Biochemist: A lone phenylalanine marks this site, sitting in a loop among helices. The target is an IclR helix-turn-helix domain-containing protein from unclassified Candidatus Kentron, possibly just one domain of it: MSERNMALEKALGILDLLMDHFTEGLTPMEIAKATGMSPPAVTRAIHTLRDTGHAEQMPENGRWRASHELARKATYILQSLDTARRRTEESLARITRT

Our starting design is a 90-residue minibinder: MSEEERRRIFESVADFARELAEEALDDPSVSPAARRQARKVLRLRDRAKRGEVSREEFILVAYQFVKKLMLEEASGGNPLFSRFLARRLS

The two are predicted to dock like this:
């Protein structure tokens, strides 16, 4: 396990938390409490997530959430999986109609 | 991308997520955490169809559920996700 990057793991943990609270968002203090991270470490992590397009600050209340860009990427992933599965079903249906 | 196309994509993805969540809830070997996420997917799907929850919120919840199943399978757990993708009928 010496290959784990603890700072990266913590930042990805914040990202997961933000995805689970998309509607309300979270304050940095709520993030710190939920993750056990210090407030300065949370601030650095959420700013990095923002600067890389993964998180955004909500303009109406200043809380943080997963970015809309991330939601678009998640949609593409789910659509790709759905499409792959549907093509298999269509191929089997075509074969069984002969 | 048109709104009609975005709506069609959302509905197709929502049906995919519903089917997977129902499969997970029918399988006793799925972890309690994954079962909780499956129930959340079903609740939010119904609300998103009624316009009570944004499409983004539902999509992210569905994504997290799929990710949870994939991670559990990768850790040597139930191969539910791989079976679901390969299944002809769902």
């Amino acid at each position: 396990m010496s290959e784990r990057n603890m700072a990266l793991e913590k930042a990805l943990g914040i990202l997961d938390l933000l995805m689970d609270h998309f509607t309300e968002g979270l304050t940095p203090m709520e993030i710190a409490k939920a993750t056990g991270m210090s407030p300065p470490a949370v601030t650095r992590a959420i700013h990095t997530l923002r600067d890389t397009g993964h998180a955004e600050q909500m303009p109406e209340n200043g809380r943080w959430r997963a970015s809309h860009e991330l939601a678009r990427k998640a949609t593409y992933i789910l659509q790709s999986l759905d499409t792959a599965r549907r093509r298999t079903e269509e191929s089997l249906a075509r074969i069984t109609r002969t | 991308m048109s709104e009609e196309e975005r709506r069609r994509i959302f509905e197709s993805v929502a049906d995919f997520a519903r089917e997977l969540a129902e499969e997970a809830l029918d399988d006793p070997s799925v972890s309690p955490a994954a079962r909780r996420q499956a129930r959340k997917v079903l609740r939010l799907r119904d609300r998103a169809k009624r316009g009570e929850v944004s499409r983004e919120e539902f999509i992210l919840v569905a994504y997290q559920f799929v990710k949870k199943l994939m991670l559990e399978e990768a850790s040597g757990g139930n191969p539910l996700f791989s079976r679901f993708l390969a299944r002809r009928l769902s």

Structural biologist: Every structure and binding outcome here is a computed prediction, with no experiment behind it. The binder's helix 3 lies across the target's M19, that phenylalanine, F22, and the helical stretch from H68 to L78. Helices 1 and 4 meet the target between L78 and R86. Each round makes one mutation in the template, the best design so far.

Biochemist: The binder's S12, in helix 1, hydrogen-bonds to the target's D82 and R86. What's the predicted effect of S12T on binding?

Structural biologist: Neutral. Threonine rests against D82 without either hydrogen bond. Elsewhere, the binder's R88 gains a salt bridge to the target's E89, while its F84 loses a backbone hydrogen bond to R85. The changes may cancel, and we keep serine.

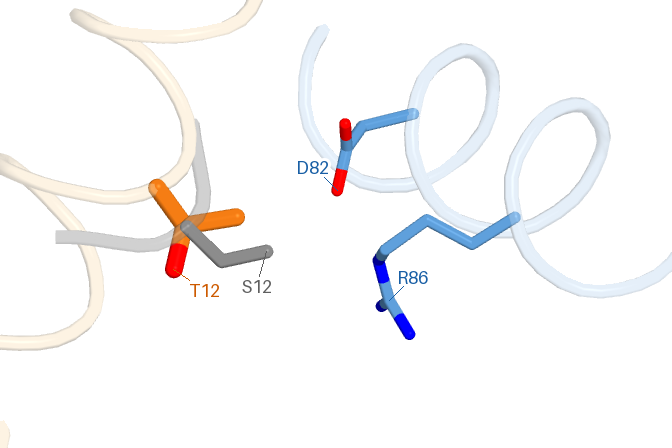
S12T beside the target's D82 and R86, with the old side chain gray, the new one orange and target residues blue. Only one of the repeated predictions is pictured each time, with dashes for its possible hydrogen bonds; the text goes by what most predictions agree on, which may be fewer bonds.

Biochemist: E56, in the binder's helix 3, packs against the target's F22, H68 and A71. Up, down or flat: modelled binding after E56V?

Structural biologist: Flat. The shorter valine reaches only F22, which suggests that glutamate's contacts with H68 and A71 are dispensable. The template is unchanged.

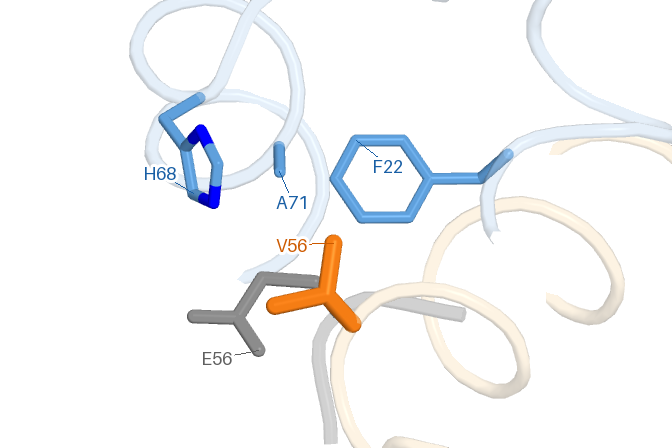
E56V with the target's F22, H68 and A71.

Biochemist: The binder's F16, in helix 1, lies against the target's L81, D82 and R85. Is F16L expected to improve or spoil binding?

Structural biologist: To spoil it. Leucine still meets D82 and R85 but misses L81, and the backbone hydrogen bond from the binder's F84 to R85 goes too. The ring probably spans this patch better than a smaller, branched side chain, so F16 stays.

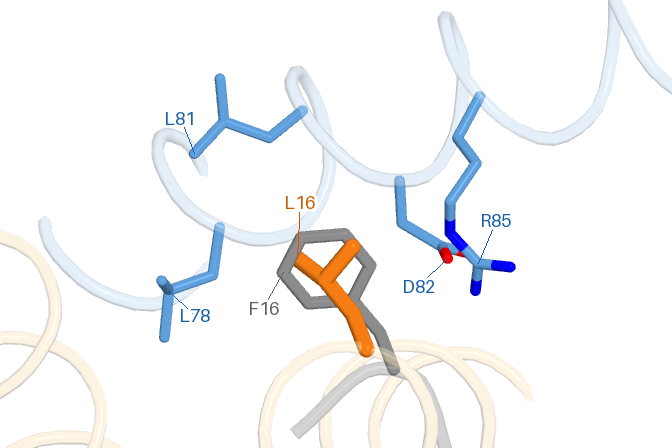
F16L with the target's L78, L81, D82 and R85.

Biochemist: Back to the binder's S12 and its hydrogen bonds to D82 and R86. Does S12R reduce the predicted affinity?

Structural biologist: No, it seems to increase. Arginine forms a salt bridge with the target's D82 and packs along R86. That brings two positive charges close, but the longer reach and added contact apparently outweigh the repulsion. S12R enters the template.

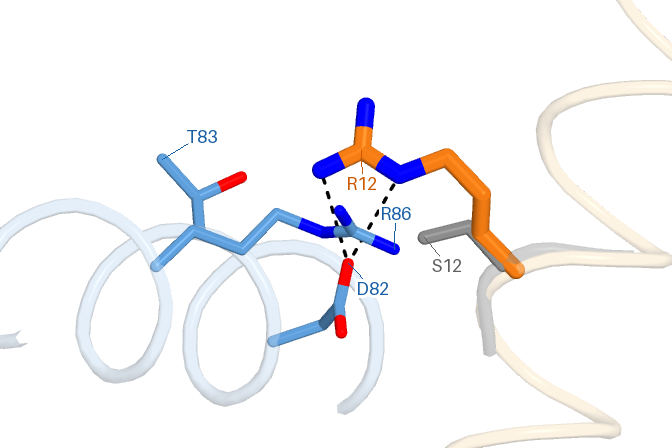
S12R with the target's D82, T83 and R86.

Biochemist: A17, in the binder's helix 1, has no consistent contact with the target. What's the computed effect of A17M?

Structural biologist: Neutral. Methionine only grazes the target's L78, presumably burying too little surface to matter. We keep alanine.

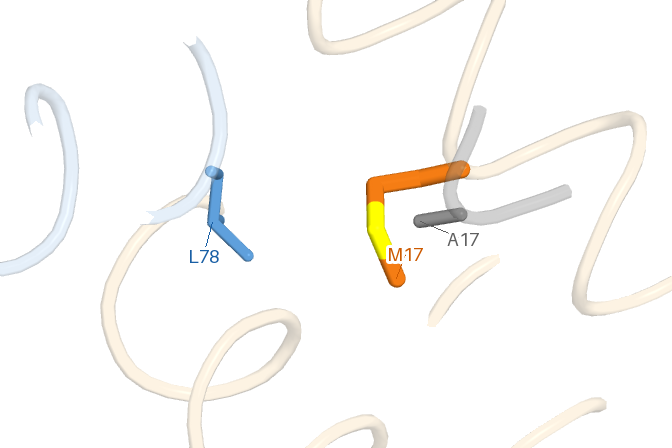
A17M near the target's L78.

Biochemist: In the same helix, V13 nestles against the target's L78 and Q79. Is predicted binding up, down or flat after V13F?

Structural biologist: Far down. The binder no longer has a reliably predicted placement, so I can't describe new contacts. A plausible reading is that the ring is too bulky for the space valine fills between the helices. Valine stays.

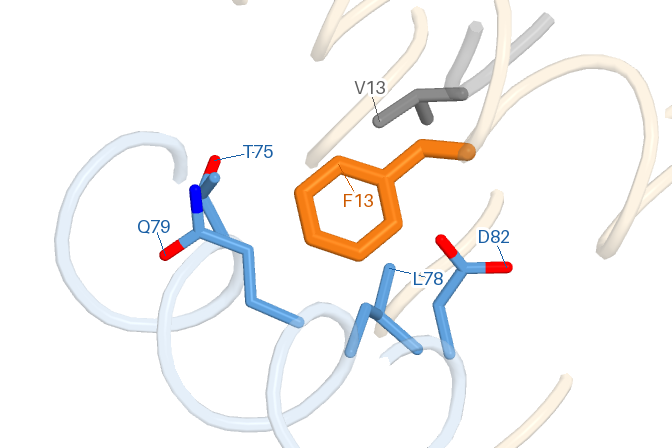
V13F with the target's T75, L78, Q79 and D82.

Biochemist: And V13D, at that same contact with L78 and Q79: does it tend to improve or spoil modelled binding?

Structural biologist: It spoils it badly, and again the binder's placement is uncertain. Aspartate is near valine's size, but burying a charge against leucine is costly. Together, the two mutations suggest this position needs to be both compact and nonpolar, so V13 remains.

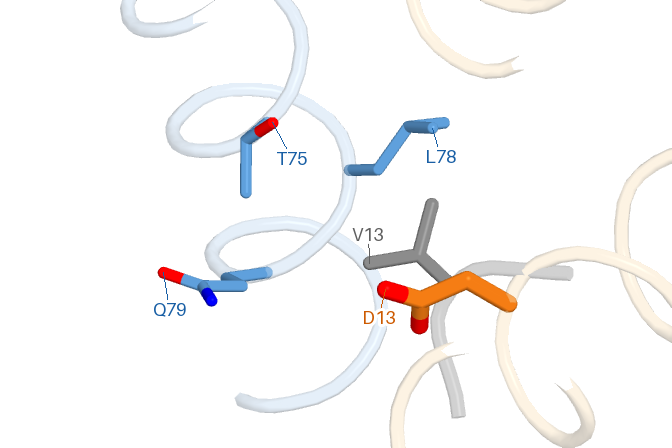
V13D with the target's T75, L78 and Q79.

Biochemist: Returning to the binder's F16, which covers L81, D82 and R85, does F16N reduce the expected affinity?

Structural biologist: Yes, it seems to fall sharply. Asparagine hydrogen-bonds to the target's R85 but gives up the ring's packing. That polar link is probably a poor substitute for a broad hydrophobic surface. We keep phenylalanine.

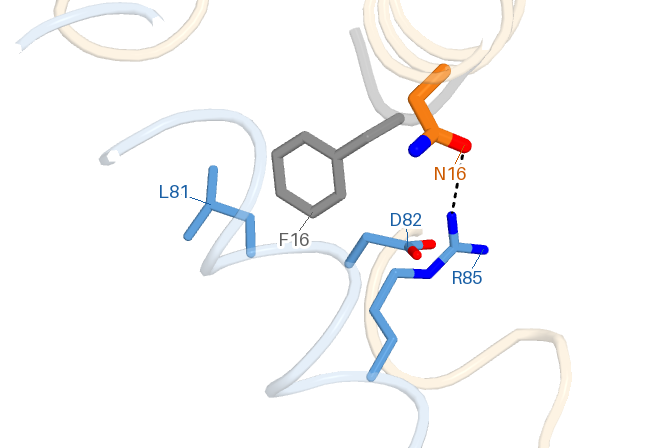
F16N with the target's L81, D82 and R85.

Biochemist: The template's R12 pairs with the target's D82 and leans on R86. The predicted effect of R12Q?

Structural biologist: Neutral. Glutamine packs against Q79 and D82 and hydrogen-bonds to both, with no repulsion from R86. Positive charge therefore looks optional here, and a long polar side chain may be what counts. With no clear gain, R12 stays.

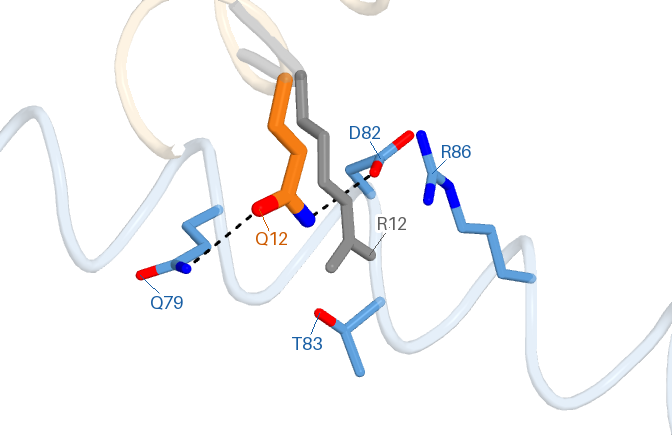
R12Q with the target's Q79, D82, T83 and R86.

Biochemist: L85, in the binder's helix 4, only brushes the target's L81 and R85 in this template. Up, down or flat for computed binding after L85I?

Structural biologist: Flat. Isoleucine brushes the same residues just as lightly, so the shift in branching probably goes unfelt. Leucine remains.

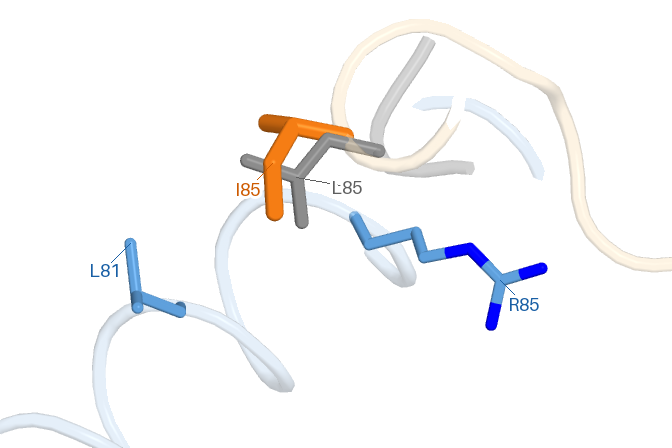
L85I with the target's L81 and R85.

Biochemist: The binder's S54, in the loop before helix 3, makes faint contact with the target's F22. Is S54A predicted to improve or spoil binding?

Structural biologist: To improve it. Alanine packs against F22 and T23, and its backbone hydrogen-bonds to T23. The binder's E57 gains hydrogen bonds to the backbone of both, and its K40, in helix 2, forms a salt bridge with D20, though its Y63 slips off M19. Removing the hydroxyl may let the two loops settle closer. S54A joins the template.

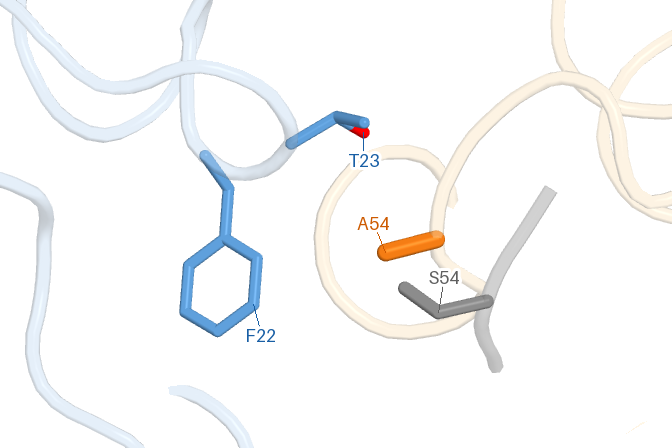
S54A with the target's F22 and T23.

Biochemist: The binder's R87, in the loop after helix 4, sits near the target's R85, another positive charge. Does R87E reduce the modelled affinity?

Structural biologist: No, it seems steady. The repulsion goes, but glutamate hardly reaches R85 and forms no salt bridge. Next door, the binder's R88 shifts from the target's L92 to E89. This edge may be too loosely engaged for the charge to matter, and we keep R87.

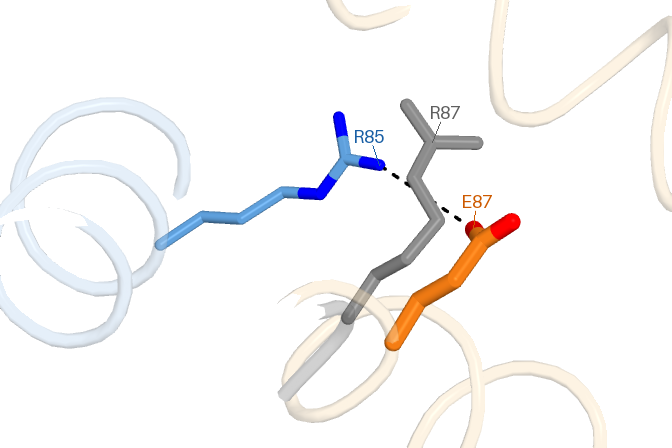
R87E near the target's R85.

Biochemist: Back to the binder's E56, against F22, H68 and A71. What's the expected effect of E56K on binding?

Structural biologist: Negative. Lysine keeps those contacts and adds a hydrogen bond to the target's H68. However, the binder's A54 loses its packing on F22 and its backbone bond to T23, and the salt bridge from K40 to D20 breaks. Since valine is tolerated, I suspect that lysine's length or positive charge unsettles the neighboring contacts. E56 stays.

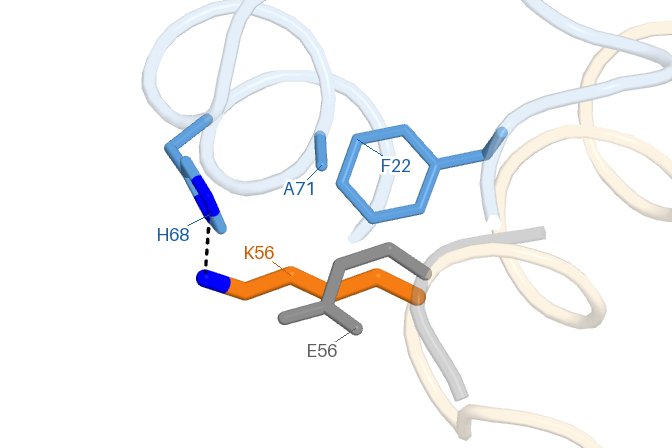
E56K with the target's F22, H68 and A71.

Biochemist: The template's A54 packs against F22 and T23, with a backbone hydrogen bond to T23. Up, down or flat: predicted binding after A54T?

Structural biologist: Down. Threonine keeps its hold on the target's T23 and even adds a hydrogen bond, but it leaves F22, and the binder's E57 loses its bond to the F22 backbone. Both serine and threonine trail alanine, so a small nonpolar group probably fits best beside that ring. Alanine remains.

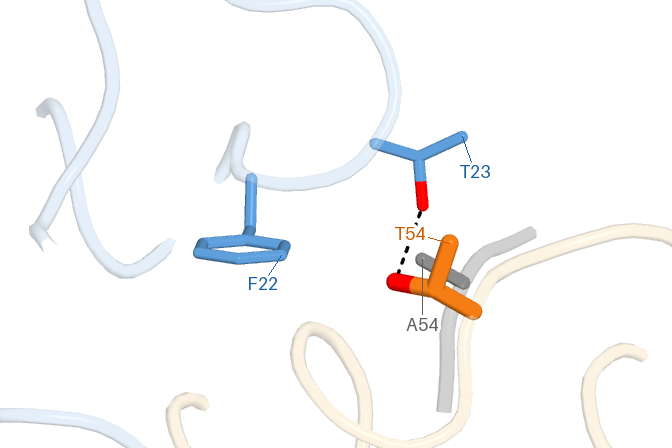
A54T with the target's F22 and T23.

Biochemist: Q64, in the binder's helix 3, rests on the target's M19. Does Q64K tend to improve or spoil computed binding?

Structural biologist: It tends to improve it. Lysine still lies on M19, while its tip forms salt bridges with D16 and D20 and hydrogen-bonds to the D16 backbone. The binder's Y63 also returns to M19. A greasy stem with a positive end seems well matched to a methionine flanked by aspartates. Q64K goes into the template.

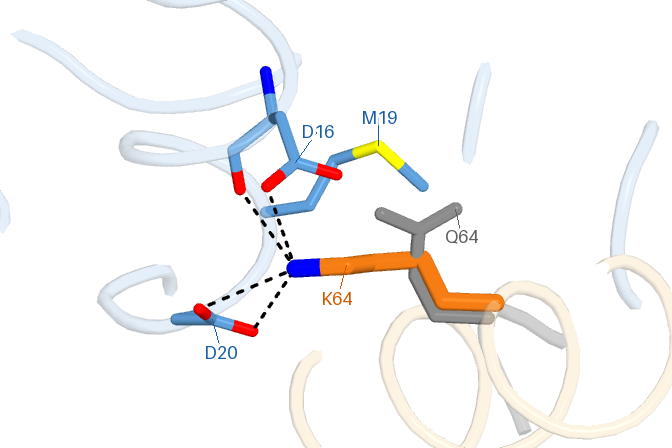
Q64K with the target's D16, M19 and D20.

Biochemist: The binder's F16 still spans L81, D82 and R85. Does F16Y reduce the predicted affinity?

Structural biologist: Yes, it seems to decrease. Tyrosine holds only L81. The binder's V13 also loses the target's Q79, its L89 loses E89, and its F84 loses the backbone bond to R85. The hydroxyl may force the ring out of position, so an aromatic ring alone doesn't appear to be enough. F16 stays.

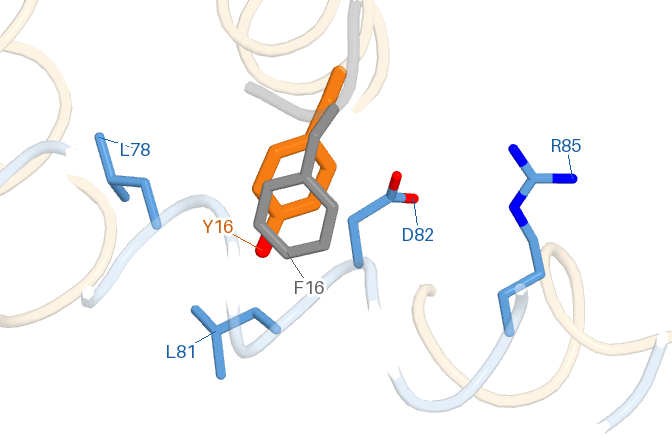
F16Y with the target's L78, L81, D82 and R85.

Biochemist: The template's K64 bridges the target's D16 and D20 while lying over M19. What's the modelled effect of K64S on binding?

Structural biologist: Strongly negative. Serine scarcely reaches M19 or D20, and it makes no salt bridges. The binder's K67 picks up D16, apparently without compensating, and its A54 and E57 lose some packing on the target's loop. Losing both reach and charge is the likely cause, so we keep lysine.

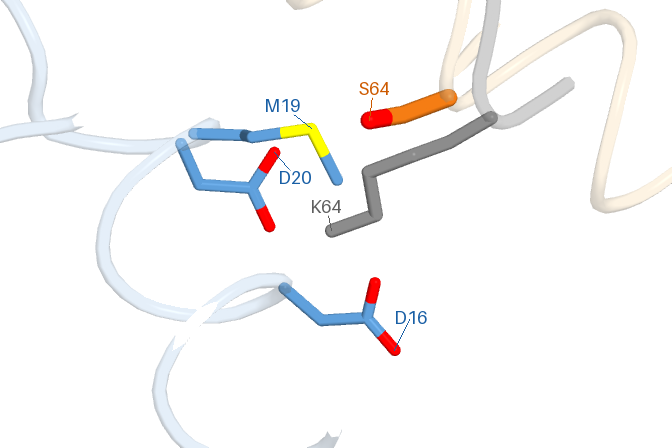
K64S with the target's D16, M19 and D20.

Biochemist: Which design comes out best overall?

Structural biologist: The one carrying S12R, S54A and Q64K. It has a confidently modelled interface and is predicted to bind far better than the starting design: MSEEERRRIFERVADFARELAEEALDDPSVSPAARRQARKVLRLRDRAKRGEVAREEFILVAYKFVKKLMLEEASGGNPLFSRFLARRLS

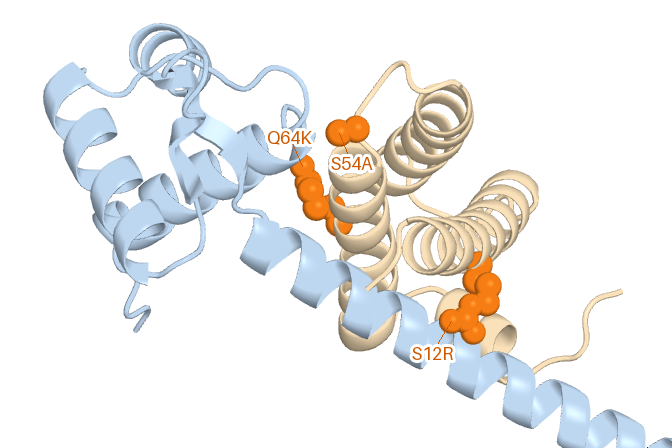
The final complex, with the target pale blue, the binder pale orange and the side chains that differ from the start shown as orange spheres.

Biochemist: So what does this target want from a binder?

Structural biologist: The predictions favor a closely fitted nonpolar center with long polar side chains around it. On helix 1, that means a compact valine at 13 against the target's L78 and Q79, and phenylalanine at 16 across L81, D82 and R85. Position 12 takes arginine or glutamine about equally well, and arginine's salt bridge to D82 isn't evident in the final model.

At the other end, they favor alanine at binder position 54 against the target's F22 and T23, with E57 hydrogen-bonding to that loop, and lysine at 64 reaching over M19 to D16 and D20. The binder's I59, L60, Y63 and V66 line the hydrophobic surface in between, though no round tests them. The mutations at 17, 85 and 87 make little predicted difference.

The predictions argue against a bulky ring or negative charge at 13, leucine, asparagine or tyrosine at 16, a hydroxyl at 54, lysine at 56 and a short side chain at 64. They also warn against gaining a hydrogen bond at the cost of the surrounding packing.